Q: The target is the antirestriction protein ArdR from Pseudomonadota.

Target sequence: MTQLIEALRATATRWRAGNQEHPGGVVLVWEGEVYGWKNELRDPESERPGTYAVDKAGVVFKAEGGDNYNGAKAWVAVDPDGR

Starting minibinder: MLKKIKKKIKKVLRKLIKIMEKNGLNEEEKTIKSFAFLFINYLEKSKDPNFHFNIVLRLKMIIKQVKKLAKEKKKYNKPYKELKEALKMLEKLQ

This is the structural model for those sequences.
Amino acid sequence: MTQLIEALRATATRWRAGNQEHPGGVVLVWEGEVYGWKNELRDPESERPGTYAVDKAGVVFKAEGGDNYNGAKAWVAVDPDGR
Amino acid sequence: MLKKIKKKIKKVLRKLIKIMEKNGLNEEEKTIKSFAFLFINYLEKSKDPNFHFNIVLRLKMIIKQVKKLAKEKKKYNKPYKELKEALKMLEKLQ
Repeated sequence: MTQLIEALRATATRWRAGNQEHPGGVVLVWEGEVYGWKNELRDPESERPGTYAVDKAGVVFKAEGGDNYNGAKAWVAVDPDGR
Repeated sequence: MLKKIKKKIKKVLRKLIKIMEKNGLNEEEKTIKSFAFLFINYLEKSKDPNFHFNIVLRLKMIIKQVKKLAKEKKKYNKPYKELKEALKMLEKLQ
């Protein structure tokens, strides 16, 4: 868990460095690839369950619930020290 | 202009999904099918104030994924080419 969180933060930081015209918000990541940015965390139904969002403070959220065709039900914060 | 490009992207995504309905799918194909469905929904329903920017990002990701499929299976060559054409059209607007 900690290594995944660190990798997601590093990916988001690199993307933000190259995309400074879109500051703040959340960076959307699937399997290590940035595929979106939102000015705030919203609309989990637009994303596949298992997608990650990373905010500017490094807090990681996971899209949970729902299904692969109708999208997720919620964004759920991932505990950096989680189980 | 954006409206026309959205329709083109949706048409290609629907063709891609149809190709995937006729065969048993590996995990990579299942993932890409899922993203194609969600991308169509995003194009049709999203109220994202950053819509245009995110279309570019999502299109780039799905092109990369379909490219991998096309290297293994010729049936993905045409969707790959069509998605790249849509990206070129989209980038000309910017």

A: All structures and binding effects described here are computed predictions, and none is a measurement.

Q: The first step makes the substitutions F35E/P49Q/L57F in the binder. What happens?

A: Computed binding goes down sharply, and no reliable pose is found. In the starting design, F35 rests on target W30 and R48, P49 on target R42, and L57 on target Y35 and G36. Placing a charge beside tryptophan may be costly, but the three effects can't be separated. The start remains the template, the best design so far, on which each step builds.

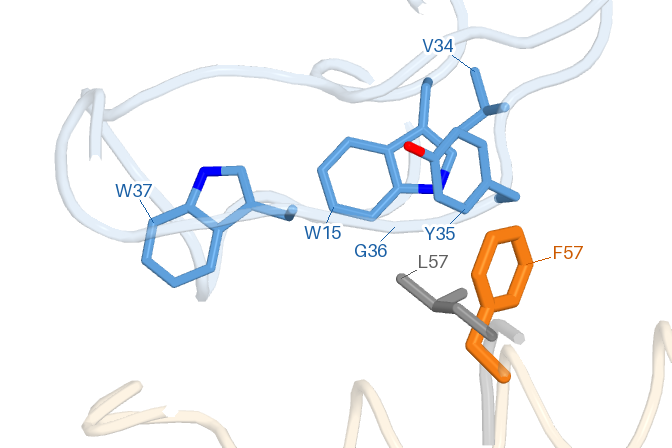
L57F near target W15, Y35 and G36, with the old side chain gray, the new one orange and target residues blue. Throughout, dashed lines are the polar contacts of just the one model drawn; the discussion ignores those that don't recur across predictions.

Q: What about L38Q/N50Q/F53Y?

A: Computed binding goes down. Q38, in binder helix 2, keeps leucine's contacts with target E47 and R48, while Q50, in the following loop, adds hydrogen bonds to target N39 and R42. In helix 3, Y53 holds target W15 and H22 but loses W37. The new polar bonds may not repay the lost nonpolar packing.

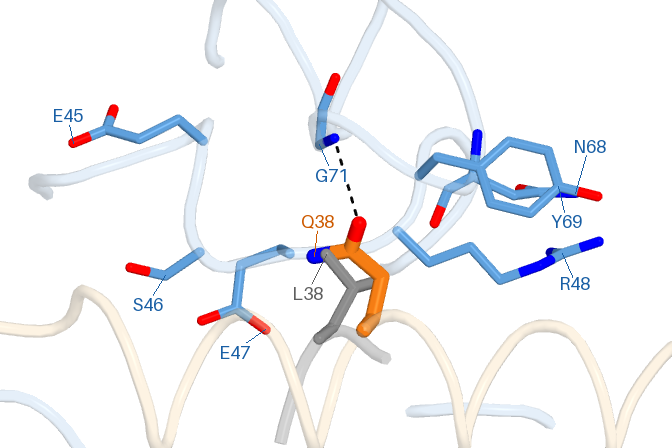
L38Q beside target E47, R48 and N68.

Q: And N54M/L57Y?

A: This pair sends computed binding far down. Methionine lies against target G36 and W37 but cannot replace N54's hydrogen bond to the W37 backbone. Y57 bonds to target W15 and reaches V34, yet leaves G36. A close fit to this strand may matter more than extra reach.

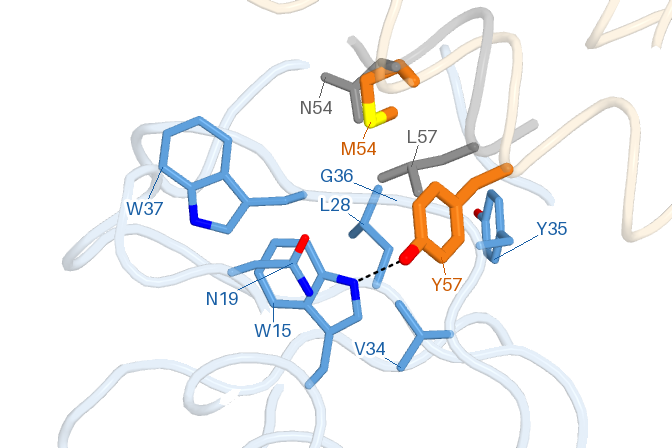
L57Y/N54M among target W15, G36 and W37.

Q: How does L38W/F53Y fare?

A: Computed binding drops. W38 extends beyond target E47 and R48 to W30, P49, N68 and G71, and Y53 adds a hydrogen bond to target N19. However, binder T31 and S34 stop packing against target R48, suggesting that the bulky indole displaces its neighbours.

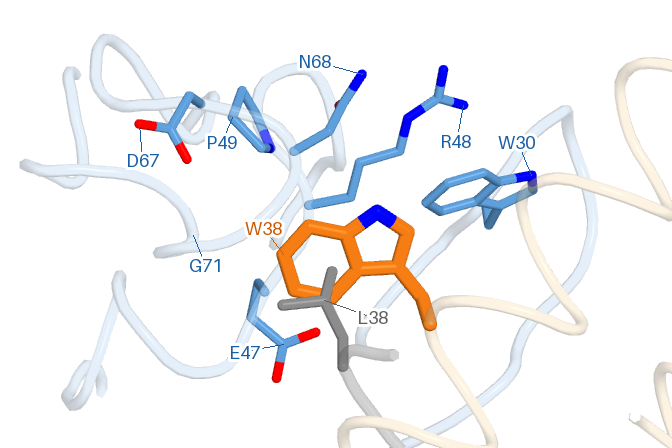
L38W with target W30, E47, R48 and N68.

Q: What does F37L/L57N/K64Q do?

A: It brings computed binding down steeply. L37 still meets target Y69, but the polar N57 only grazes target Y35 and G36, and Q64 gives up lysine's salt bridge to target E33. Both losses could contribute.

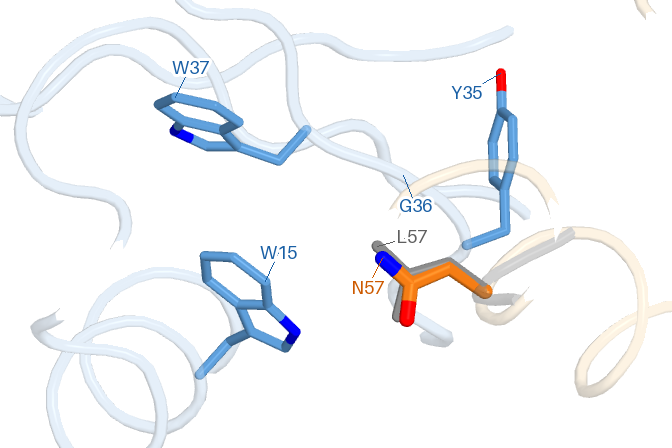
L57N facing target Y35 and G36.

Q: Next is F35W/D48F/R58Y.

A: Computed binding goes down. W35 adds target Y35 to its packing, and Y58 hydrogen-bonds to target S46 and E47. Two salt bridges disappear, though: binder D48 to target R42, and binder R58 to target E47. Neutral rings seem a poor exchange for those charge pairs.

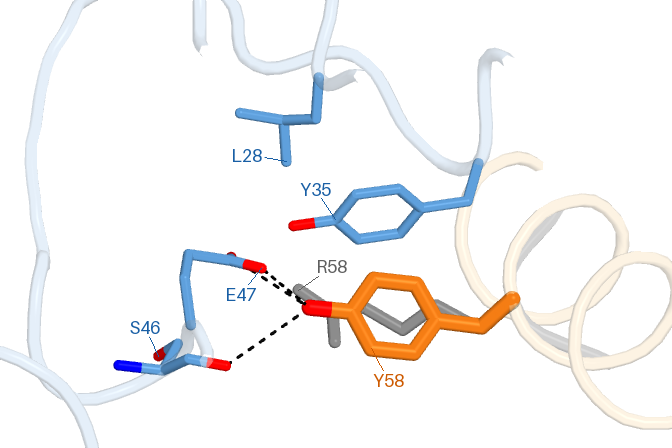
R58Y near target Y35, S46 and E47.

Q: What comes of T31V/M61F?

A: Computed binding goes up, and this becomes the template. V31 keeps threonine's contact with target W30, though not R48. M61 touched only target Y35, whereas F61 spans W30, E33 and Y35. Binder F35 also gains target Y35, and L57 shifts from it to target W15. Fuller nonpolar coverage of the aromatic patch is a plausible cause, though neither substitution is tested alone.

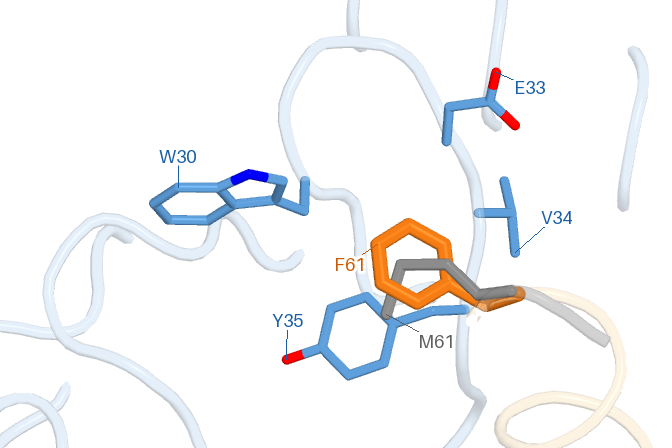
M61F against target W30, E33 and Y35.

Q: What about L38E/N50M/L57Y?

A: Computed binding falls a long way, with no trustworthy pose left. In the template, L38 contacts target R48, N50 target W37, and L57 target W15 and G36. Glutamate might be repelled by target E47, or tyrosine crowded, but there are no new contacts to judge by.

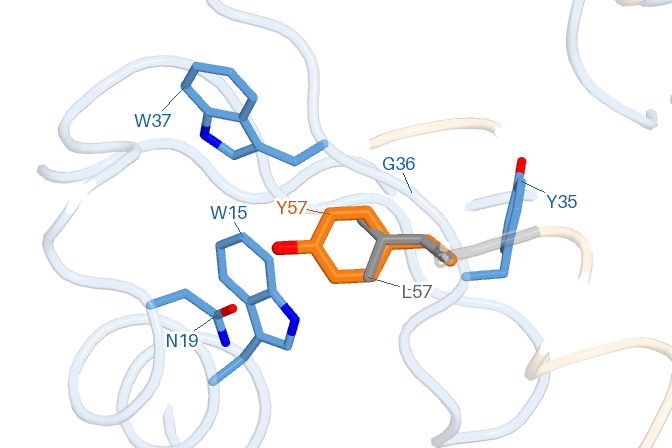
L57Y, overlaid on the earlier design's pose, near target W15 and G36.

Q: And N50R/L57F?

A: There is a large drop in computed binding. R50 adds a hydrogen bond to target H22, and F57 spreads over target W15 and V34 through W37. Meanwhile binder R58 loses target Y35 and F61 loses target W30. The larger ring may be levering helix 3 away.

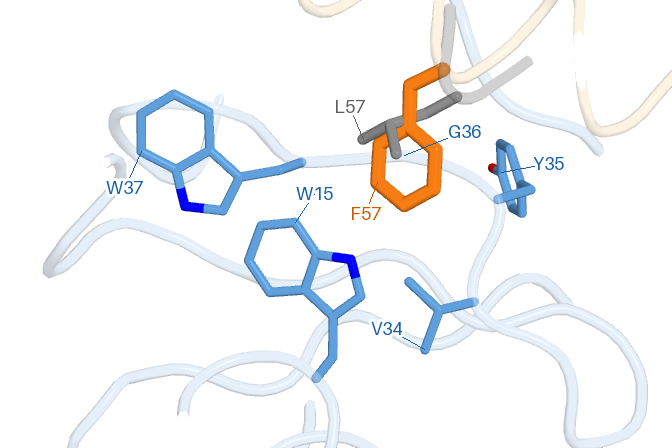
L57F over target W15 and V34 through W37.

Q: What happens with N50S/F53P/L57A?

A: Computed binding goes down heavily. S50 gains hydrogen bonds to target N39, but P53 and A57 both lose target W15, which their larger predecessors covered. Proline may also disturb helix 3.

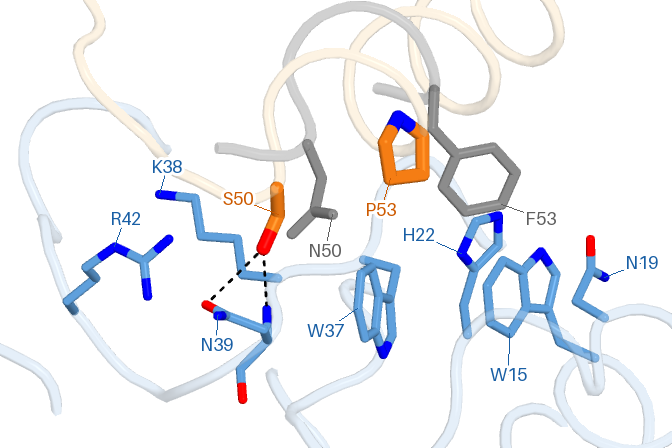
N50S/F53P near target W15, H22, W37 and N39.

Q: How about V31T/L38M/L57A?

A: For this set, computed binding is far lower. T31 still meets target W30, and M38 reaches beyond target R48 to residues including S46 and Y69. But A57 scarcely reaches the target, and binder F35 loses target W30 and R48. Alanine seems too short to fill leucine's place.

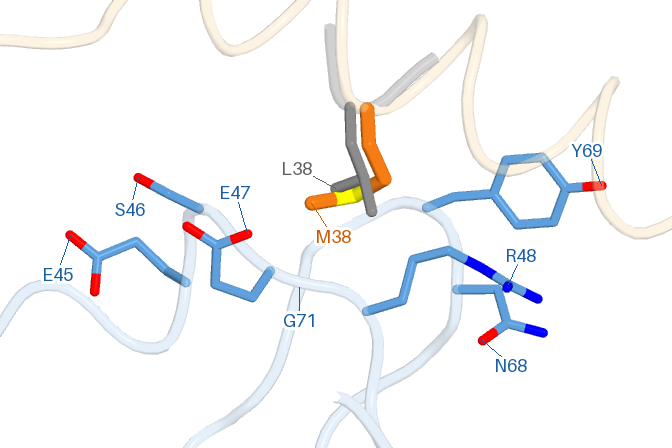
L38M among target S46, R48, N68 and Y69.

Q: What follows from D48A/N50M/Q65W?

A: Computed binding declines. A48 cannot form the salt bridge to target R42, and M50 loses asparagine's contact with target W37. W65, like the glutamine before it, only brushes the target, so little appears to offset the loop's losses.

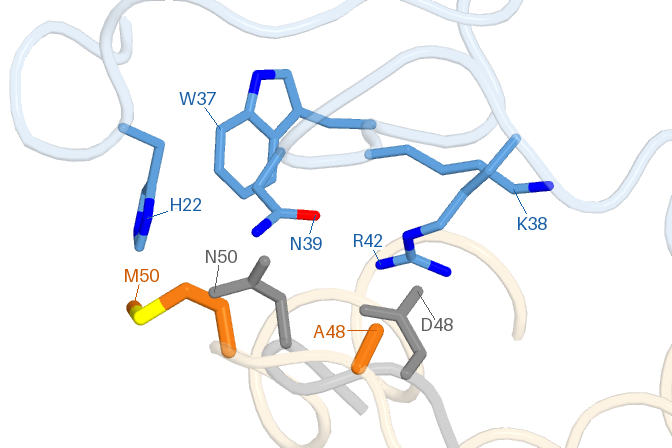
N50M/D48A near target W37 and R42.

Q: And K30M/F35A?

A: Computed binding goes down sharply. Binder position 30 hardly contacts target R48 with either side chain. F35 lay against target W30, Y35 and R48, while A35 holds none of them, making the missing ring the likelier cause.

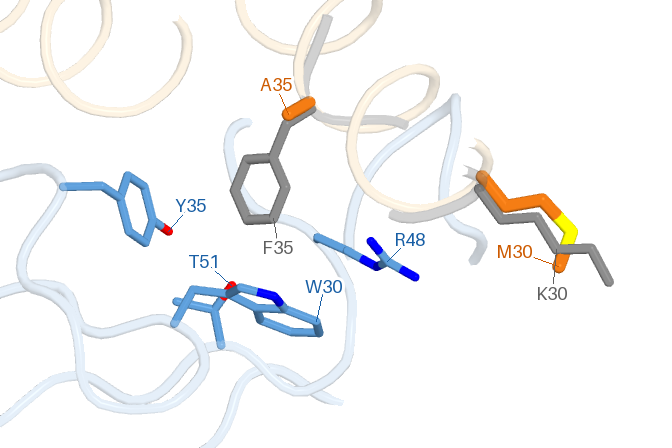
F35A/K30M near target W30, Y35 and R48.

Q: What does L2F/K45R/N50D do?

A: Computed binding rises, making this the new template. Binder positions 2 and 45 have no lasting target contact before or after, and D50 rests on target W37 as N50 did. Its negative charge might suit the nearby target K38 and R42, but no new salt bridge appears, and binder D48 now sits near the like-charged target D43. The contacts don't explain the gain.

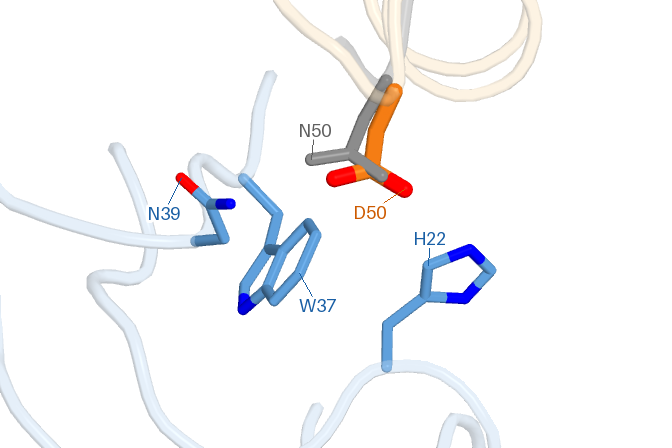
N50D beside target H22, W37 and N39.

Q: What about F37A/F61I?

A: Computed binding goes far down. A37 still touches target Y69, with a much smaller side chain. I61 meets target V34 and Y35 but lets go of W30 and E33, and binder L57 loses target W15. Two rings go at once, so either could be responsible.

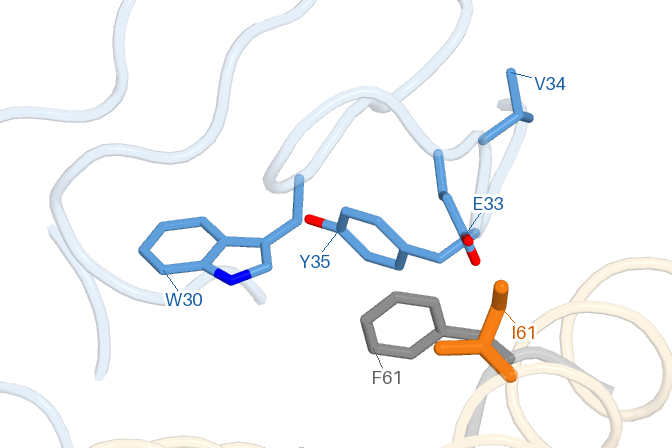
F61I near target W30, V34 and Y35.

Q: How does R58S/F61Y/Q65N fare?

A: Down goes computed binding. S58 keeps a backbone hydrogen bond to target Y35 but loses arginine's packing there and its salt bridge to target E47. Y61 loses target W30, and position 65 stays marginal. Binder D48 gains a salt bridge to target K38, apparently not enough to compensate.

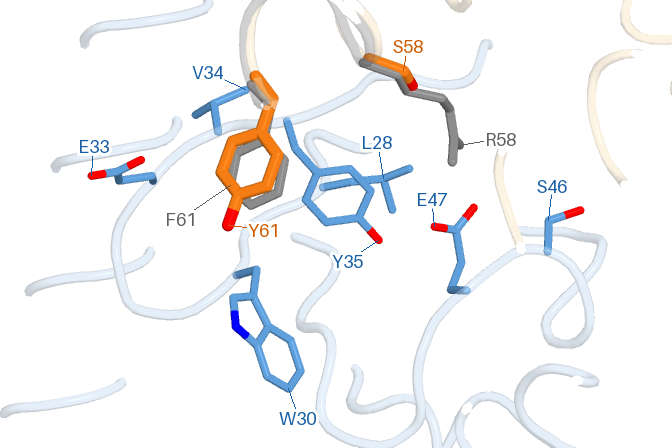
F61Y/R58S with target W30, Y35 and E47.

Q: And V31L/L57N?

A: Computed binding decreases. L31 contacts target W30 and R48, as V31 does in this template. N57 only skims the surface where leucine nestled against target W15, G36 and W37, which points to position 57 as the more probable cause.

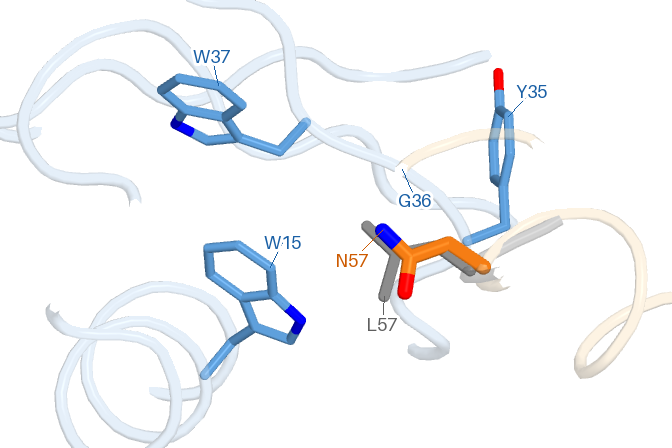
L57N facing target W15, G36 and W37.

Q: What happens with F35I/F61Q?

A: Computed binding is essentially unchanged, so the template stays. Of the phenylalanines' three partners each, I35 keeps only target W30 and Q61 only target Y35. Binder S34 gains target Y69, but the contacts don't explain this tolerance. It suggests that neither ring is indispensable.

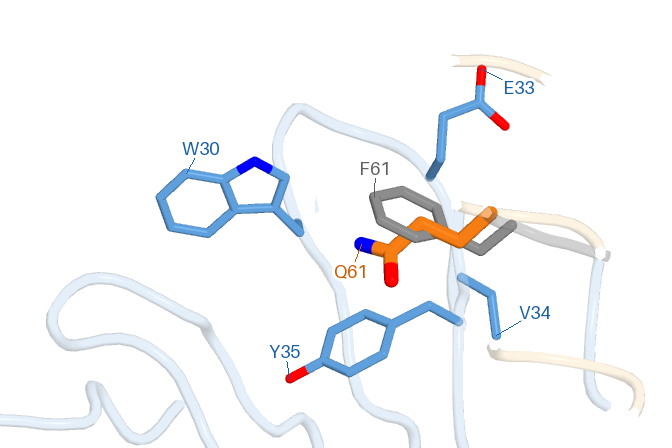
F61Q near target W30, E33 and Y35.

Q: What about L38Y/N54V?

A: Computed binding goes down. Y38 adds hydrogen bonds to the backbone of target N68 and G71, while binder S34 loses its own bond to N68 and its packing there and on target R48. V54 cannot make asparagine's bond to the target W37 backbone. New bonds seem to come at the expense of established ones.

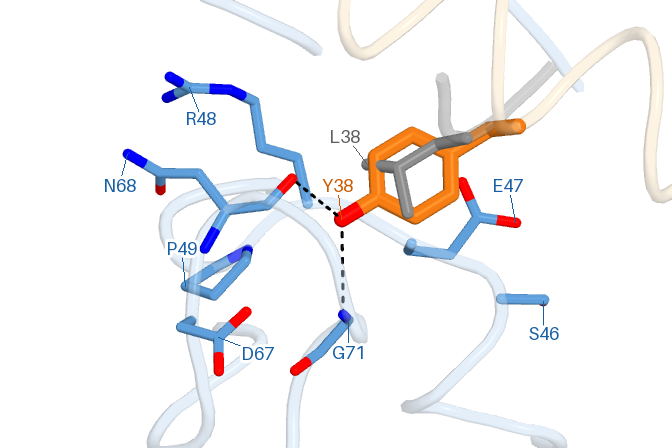
L38Y among target R48, N68 and G71.

Q: Which design is best overall?

A: The template carrying T31V/M61F and L2F/K45R/N50D. Its computed binding is far above the start's, and its interface is confidently predicted.

Final sequence: MFKKIKKKIKKVLRKLIKIMEKNGLNEEEKVIKSFAFLFINYLERSKDPDFHFNIVLRLKFIIKQVKKLAKEKKKYNKPYKELKEALKMLEKLQ

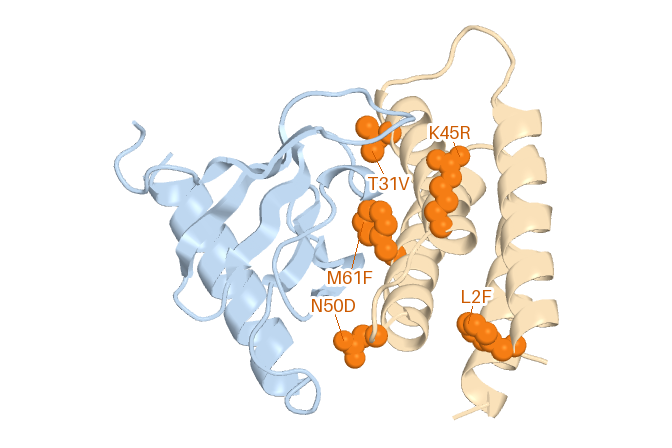
The final complex, with the target pale blue, the binder pale orange and side chains differing from the start as orange spheres.

Q: What does this target want from a binder?

A: The predictions favor well-fitted nonpolar side chains over the target's exposed aromatics, bordered by polar contacts. Because substitutions come in groups, individual preferences are inferences.

In binder helix 3, F53 covers target W15, H22 and W37, and L57 fits against target W15, G36 and W37. Every step replacing L57, whether with something larger, smaller or polar, lowers computed binding. Binder V31, F35 and F61 surround target W30. Phenylalanine suits 35 and 61, although isoleucine and glutamine there are tolerated together. In helix 2, the predictions favor keeping F37 on target Y69 and L38 on target E47 and R48.

Around this packing, they favor salt bridges from binder D48, R58 and K64 to target R42, E47 and E33, respectively. Small polar residues suit the target's backbone, with binder S34, N41 and N54 bonding to target N68, Y69 and W37. Aspartate works at binder position 50, for unclear reasons.

The predictions argue against alanine or glutamate at binder position 35, tyrosine or proline at 53, bulky rings at 38 or 57, and trading established salt bridges or backbone bonds for a wider spread of contacts.